# Mutating a nanobody against a probable molybdenum cofactor guanylyltransferase

Target, a probable molybdenum cofactor guanylyltransferase from Clostridium: MIKCSAIILAGGKSSRMNYNPKGLLKFKDKKFIDREIEALKDFSEIIISSNDERIDNEYKSFHIIKDIIKDIGPMGGFYSCLNEIKEEKSIIVSCDMPFLNRDILNKLGSINFEEDCLIPLVNGEIEPFCGVYKKKILKDIRKTIDDGNYSLRRFIKTLNVKFICIEDNNNFININTVEDYNNLLKEDK

Starting nanobody: QVQLVESGGGSVQAGGSLRLSCVASGDTVGRYIMGWFRQAPGKEREGVAALLPGSGIAYYADSVKGRFTVSLDNAKNTVYLQMNSLKPEDTALYYCAAAKEFTSRGDPFLYFSYWGQGTQVTVSA

The two are predicted to dock like this:
């Protein structure tokens, strides 16, 4: 068991997926959120950020947390969930990346670091929605929210960050739009 | 493995400019943190510039800020150091380096572990 909490950001309004939460989308008969739960099974706890009753009802056996501060995008779920973690740090994952693998997540969750957060550089690009964040940054998150900044990418630039290079071959694919999802379904057939 | 080959060193008068190049093996440039270090005779090696891939965020030693610029060309797998307004104090053996890890607020040069052979820069008064 890895001494790191895990947060799945499943919350927020579904606008481009026929009003369905992205976590409930399926590929090869497996929901995106179920894929991420399985990939995180070695973490000490899994917390689900959700503001949608369908997620709440289907995953009621999990610790589900609603946004304390509403209508600020993924930063709201991040803040609310990080406030509740049992460990000193947590990995954050978005349901947008259904193919994150267990070995990569276990590596990230197992690294000891003194910095405020550990952020992967995936093929040279920053991926804050697969980063490890220390609970101690809660006051910094609240301050950036109060200052009107809701961008996680912008926020991490204000922190002491450890970057780690990860070479990736399709584990970090983002499914952001209906077109992305339709292309995924077509190419695999 | 990572192999780094510097070029572009030489002699120049104070106030002049030089551009160093570092060709890297494989896909190193664009995937790793790239950097430049220097070592003057009788002194410890020191970090000069570091460049995060993708974002283009660069970190510079205080002694070179505003005069030196680090950049890359992914297509040529090459990282550059443009050195302007050179001073005699800039005389050193310059090394290209790479890292798989980086810390943004501590010592930005801490994790570099891959090294080239160096190219000499000499700045005369």
């Amino acid at each position: 068991m890895i001494k790191c909490s895990a947060i799945i950001l499943a919350g927020g309004k579904s606008s481009r997926m026929n009003y369905n939460p992205k976590g409930l989308l399926k590929f090869k008969d497996k929901k995106f959120i179920d894929r991420e739960i399985e990939a995180l099974k070695d973490f000490s706890e899994i917390i689900i950020s959700s503001n949608d009753e369908r997620i709440d009802n289907e995953y009621k056996s999990f610790h589900i947390i609603k946004d304390i501060i509403k209508d600020i995008g993924p930063m709201g779920g991040f803040y609310s969930c990080l406030n509740e973690i049992k460990e000193e740090k947590s990995i954050i994952v978005s349901c947008d990346m259904p193919f994150l693998n267990r070995d990569i997540l276990n590596k990230l969750g197992s690294i000891n670091f003194e910095e405020d957060c550990l952020i992967p550089l995936v093929n040279g690009e920053i991926e804050p929605f697969c980063g490890v964040y220390k609970k101690k940054i809660l006051k910094d998150i609240r301050k950036t929210i109060d200052d009107g900044n809701y961008s996680l990418r912008r926020f991490i630039k204000t922190l002491n960050v450890k970057f780690i290079c990860i070479e990736d071959n399709n584990n970090f694919i983002n499914i952001n739009t209906v077109e992305d999802y339709n292309n995924l379904l077509k190419e695999d057939k | 493995q990572v192999q780094l080959v510097e070029s572009g060193g030489g002699s120049v008068q104070a106030g002049g400019s030089l551009r160093l190049s570092c060709v890297a093996s494989g896909d190193t440039v664009g995937r790793y943190i790239m950097g430049w270090f220097r070592q003057a005779p009788g002194k410890e090696r020191e970090g000069v510039a570091a460049l995060l891939p993708g974002s283009g965020i660069a970190y510079y030693a205080d002694s070179v800020k505003g005069r030196f610029t680090v950049s890359l060309d992914n297509a040529k797998n090459t990282v550059y150091l443009q050195m302007n307004s050179l001073k005699p104090e800039d005389t050193a053996l310059y090394y290209c380096a790479a890292a798989k890890e980086f810390t943004s607020r501590g010592d930005p040069f801490l994790y570099f572990s891959y090294w080239g052979q160096g190219t000499q820069v000499t700045v005369s008064a």

The site centered on the target strand V161–C165, together with L121 and the loop around N123 and G124. The nanobody's CDR3 ran along that strand, with K100, F102 and S104 making backbone hydrogen bonds to target C165, F163 and V161. CDR1 and CDR2 covered the neighboring surface, including target L121, N123 and F163. Numbering is sequential along each chain and follows no antibody scheme.

All structures and outcomes here were computed, and none was measured in an experiment. Every mutation was made in the nanobody, and each design was compared with the parent, the best design up to that point.

## 1. G30→L and E101→L

This pair left predicted binding about the same. In CDR1, G30 had only grazed the target, whereas leucine rested against target N123 and made a backbone hydrogen bond with G124. In CDR3, E101→L traded a salt bridge with target K162 for packing against K162 and I164. Binder R31 also lost its hydrogen bond to target N123. Helpful and harmful changes may have cancelled, and the starting nanobody remained the parent.

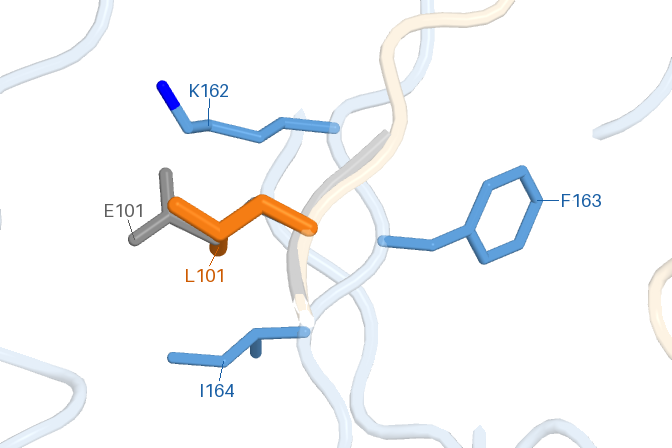
E101→L beside target K162, F163 and I164, with the old side chain in gray, the new one in orange and target residues in blue. Here and below, any dashes link polar atoms that lie close in one sampled model; the description keeps to bonds found in a majority of the models.

## 2. L52→F and K100→F

The two phenylalanines brought a predicted loss. At CDR2 position 52, the ring kept leucine's contact with target F163 and also reached L121. At CDR3 position 100, the backbone hydrogen bond to target C165 survived. These contacts did not explain the loss, and neither mutation was carried forward.

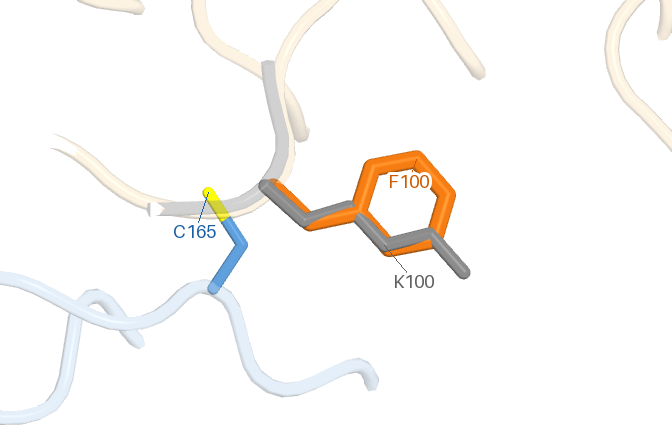
K100→F next to target C165.

## 3. R31→S and S104→F

A large predicted loss followed, and the nanobody could no longer be placed reliably on the target. R31 in CDR1 had hydrogen-bonded to target N123, which the much shorter serine might not reach. S104 in CDR3 had bonded to the backbone of target V161, where a phenyl ring may have been too bulky. Either mutation could have been responsible, and both were dropped.

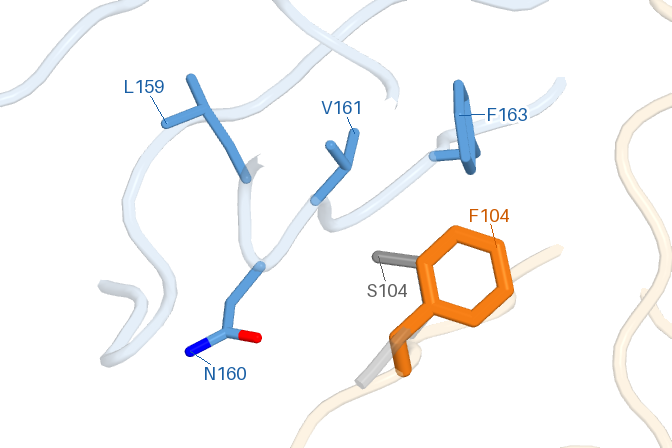
S104→F near target L159, N160, V161 and F163.

## 4. L52→D and S104→I

This design also suffered a large predicted loss, with no dependable binding geometry. Aspartate put a charge where leucine had lain against the nonpolar ring of target F163. Isoleucine replaced the small hydroxyl-bearing side chain beside target V161 with a branched hydrocarbon. Both were plausible liabilities, though the explanation remained tentative. The parent was unchanged.

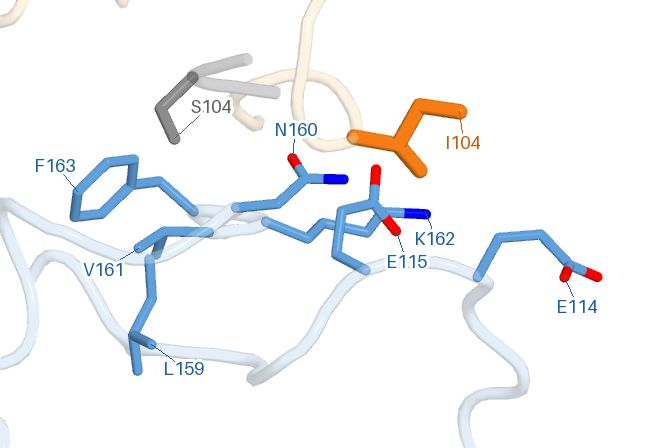
S104→I laid onto the parent's pose, near target residues including N160, V161, K162 and F163.

## 5. S55→G and Y111→W

The result was a large predicted loss. S55 in CDR2 had brushed target I126, and glycine made no consistent contact. At CDR3 position 111, tryptophan stayed as marginal to target K162 as tyrosine had been. Such small contact changes did not account for the outcome, although altered loop shape or flexibility might have. The pair was discarded.

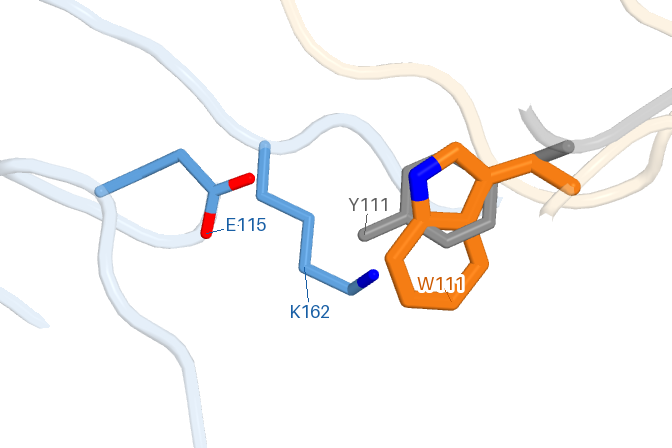
Y111→W with target E115 and K162.

## 6. F102→H

On its own, this CDR3 mutation caused a large predicted loss. Histidine kept both the backbone hydrogen bond and the packing with target F163, but binder I33 and P53 lost their hold on target L121. The smaller, more polar ring probably supported this hydrophobic cluster less well, showing that a residue can keep its own contacts while unsettling those of its neighbors. F102 was retained.

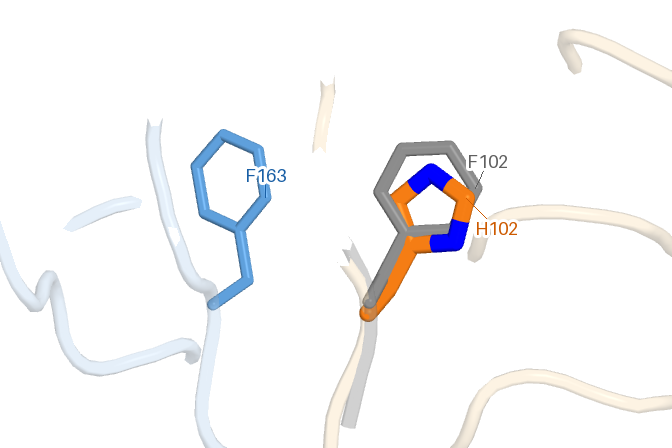
F102→H against target F163.

## 7. L52→I and S55→D

These CDR2 mutations produced a predicted gain. Leucine 52 had packed against target F163 alone, while isoleucine also reached L121 and I126. Aspartate 55 turned a glancing contact with target I126 into firm packing and formed salt bridges with R153 and K157 on a target helix.

A branched hydrocarbon seemed to suit the nonpolar patch, and a carboxylate the basic helix beside it, though their shares of the gain could not be separated. This design became the parent.

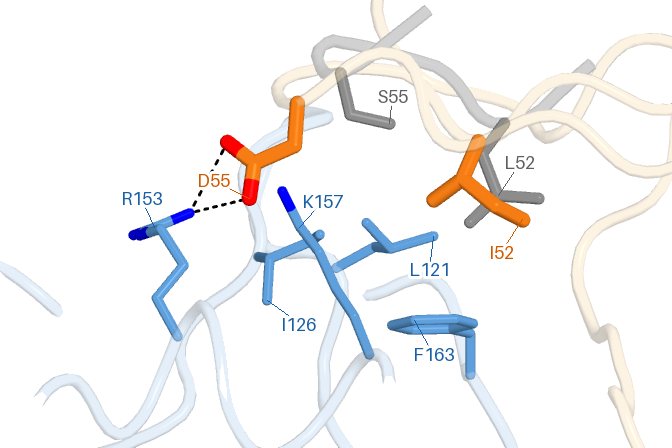
S55→D and L52→I among target L121, I126, R153, K157 and F163.

## 8. P53→T and T103→V

Against the new parent, this pair gave a predicted loss. P53 in CDR2 had sat against target G124, and threonine largely withdrew from it. In CDR3, valine packed against target E115 and K162 but lacked the hydroxyl for threonine's hydrogen bond to E115. Binder D55 also lost its salt bridge to target K157. New contacts between binder Y32 and the target's N123 loop apparently did not compensate, and neither mutation was kept.

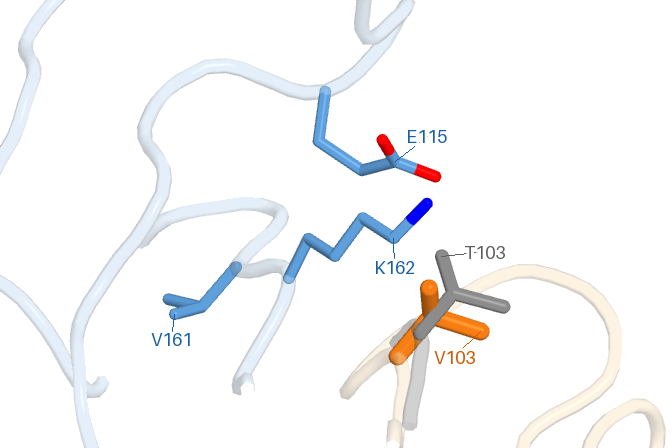
T103→V beside target E115, V161 and K162.

## 9. G30→L and I33→V

A predicted loss came from this CDR1 pair. Leucine 30 reached target N123 and G124 and again formed the backbone hydrogen bond that glycine had lacked. Valine 33, one carbon shorter than isoleucine, no longer packed properly against target L121. Binder P53 also lost its packing on target G124. A looser fit over this patch may have outweighed the added contacts, and the parent stayed in place.

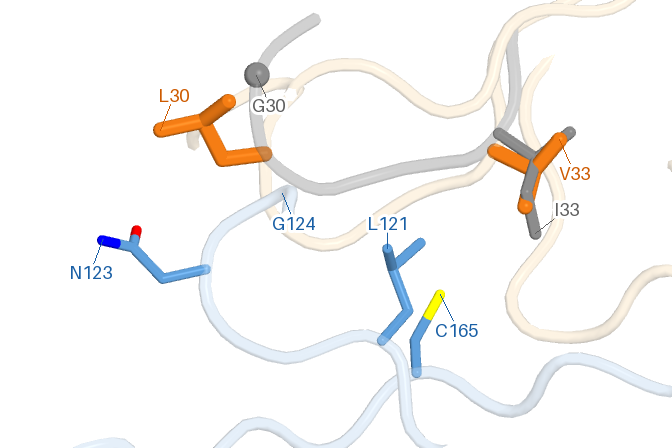
G30→L and I33→V with target L121, N123, G124 and C165.

## 10. I33→V and T103→V

Combining the two valines also led to a predicted loss. Position 33 gave up target L121 and only skimmed C165, while position 103 again exchanged its hydrogen bond to target E115 for packing. Binder I52 came away from target L121 and F163 as well. Both designs with V33 had thus loosened the hold on target L121, suggesting that isoleucine's extra reach mattered, though the mutation was never tested alone. The design was set aside.

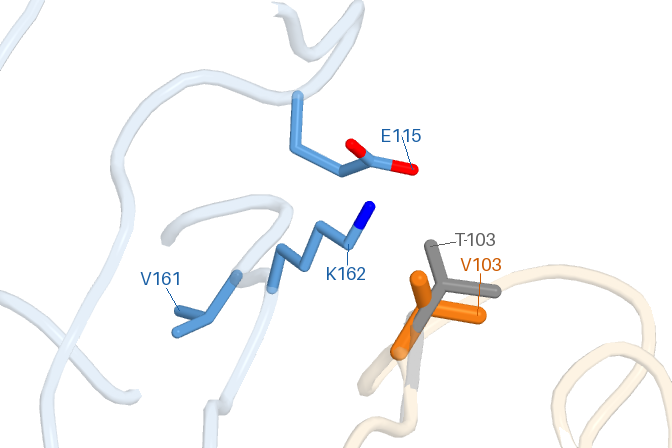
T103→V near target E115, V161 and K162.

## 11. G30→A and S104→G

Predicted binding showed a large loss. Alanine 30, like glycine, made only fleeting contact with target G124. Glycine 104 lost serine's hydrogen bonds to target V161 and offered no side chain in return, so it may have left CDR3 more flexible and less well seated. Binder D55 also came close to the like-charged target E125. Both mutations were dropped.

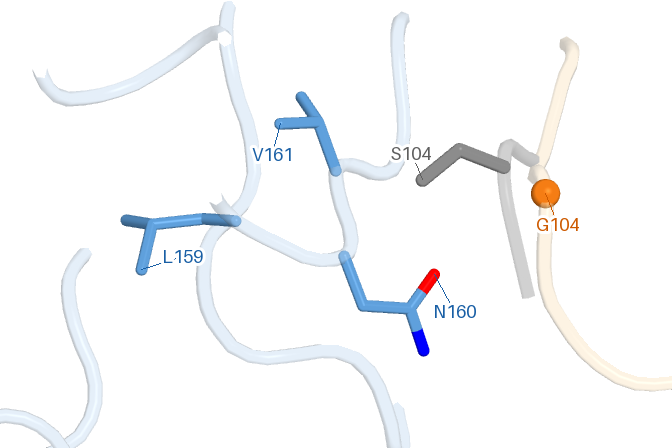
S104→G alongside target L159, N160 and V161.

## 12. S104→P and L110→K

This CDR3 pair yielded a predicted gain. Proline, which has neither a backbone NH nor a hydroxyl, gave up the hydrogen bonds to target V161 and packed against F163 instead. Position 110 had no lasting target contact as either leucine or lysine.

The gain came even though binder T103 lost its hydrogen bond to target E115, and binder D55 lost its salt bridge to target K157 and approached E125. Those interactions were evidently not indispensable. Proline's compact, rigid ring may have steadied the loop while adding nonpolar contact, but an indirect effect of K110 could not be excluded. Both mutations entered the new parent.

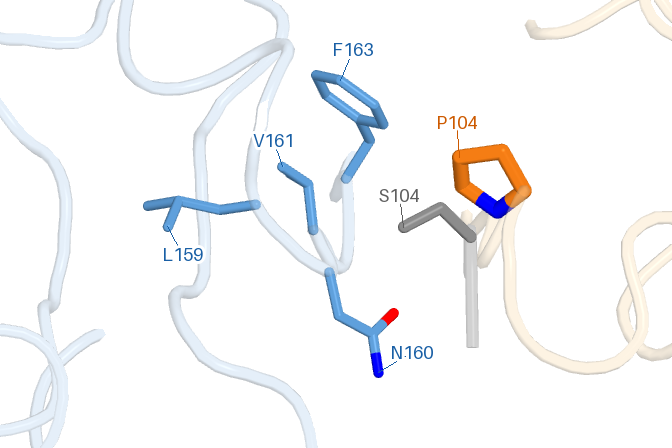
S104→P with target L159, N160, V161 and F163.

## 13. R31→L and P104→W

The outcome was a large predicted loss. Leucine 31 still lay against target N123 but could not make arginine's hydrogen bond. Tryptophan 104 packed against target N160, abandoning proline's contact with F163, and binder T103 lost its packing on target E115 and K162. Together with the phenylalanine and isoleucine designs, this suggested little tolerance for bulk at 104, although each had carried a second mutation. The parent was retained.

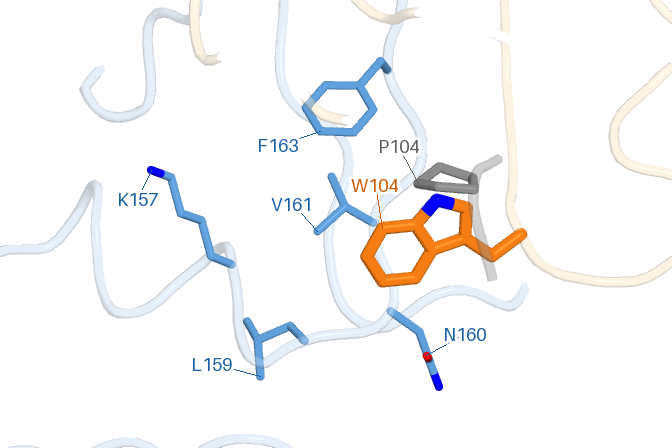
P104→W near target K157, L159, N160, V161 and F163.

## 14. A99→R and T103→E

These CDR3 mutations caused a large predicted loss and left the complex's arrangement uncertain. A99 had sat at the edge of contact with target C165, where a long, charged arginine may not have fitted. T103 had packed against target E115 and K162, so glutamate risked repulsion from E115 despite the nearby lysine. Neither explanation could be confirmed, and neither mutation was kept.

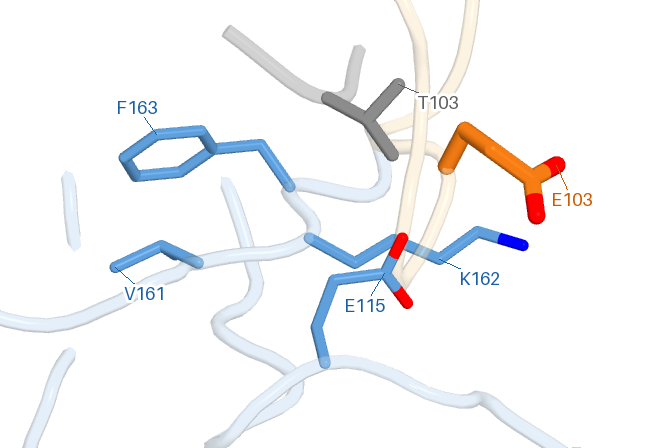
T103→E laid onto the parent's pose, beside target E115, V161, K162 and F163.

## 15. G30→L

Tested alone, this mutation delivered a predicted gain. Where glycine had hardly met the target, leucine packed against N123 and made a backbone hydrogen bond with G124. Binder R31 moved from target N123 to E167, and binder D55 gained hydrogen bonds to the backbone of target G124 and I126.

The same leucine had appeared in designs 1 and 9 without a net benefit. Their accompanying mutations may have masked it, or it may have needed this later parent. This design was kept.

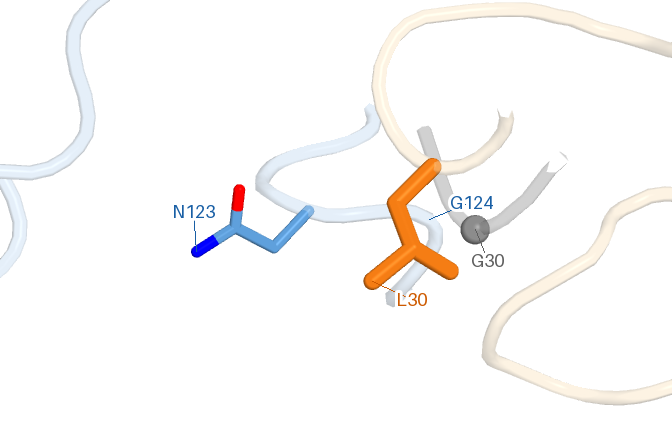
G30→L against target N123 and G124.

## The resulting nanobody

Design 15 was the best overall. It carried G30→L, L52→I, S55→D, S104→P and L110→K, and showed a large predicted gain over the start, with a confidently modelled interface.

Final sequence: QVQLVESGGGSVQAGGSLRLSCVASGDTVLRYIMGWFRQAPGKEREGVAALIPGDGIAYYADSVKGRFTVSLDNAKNTVYLQMNSLKPEDTALYYCAAAKEFTPRGDPFKYFSYWGQGTQVTVSA

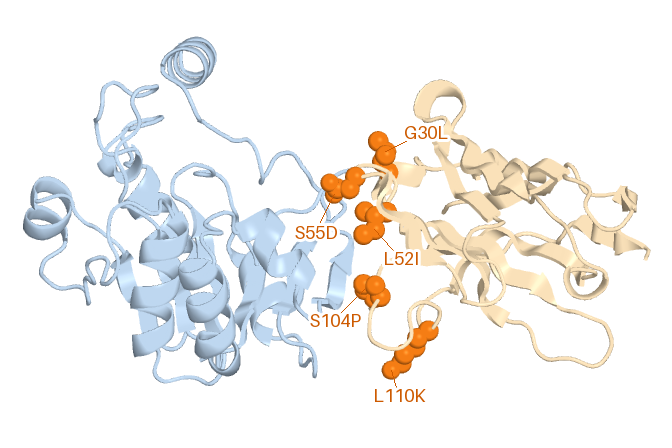
The final complex, with the target in pale blue, the binder in pale orange and the side chains that differ from the start as orange spheres.

## What the predictions favored

The predictions favored a CDR3 paired with the target strand, through backbone bonds from binder K100 and F102 to target C165 and F163. Around target L121 and F163 they favored a close nonpolar fit, with phenylalanine at binder position 102, isoleucine at 33 and 52, and proline at 104. At the edges, they favored leucine at 30 against target N123 and aspartate at 55 facing target R153. Binder E101 remained paired with target K162, and T103 lay against target E115 and K162.

The clearest change to avoid was histidine at 102. Paired mutations gave less certain warnings against shortening I33, placing a charge or an aromatic ring at 52, replacing T103 with valine or glutamate, and putting glycine or a bulky residue at 104.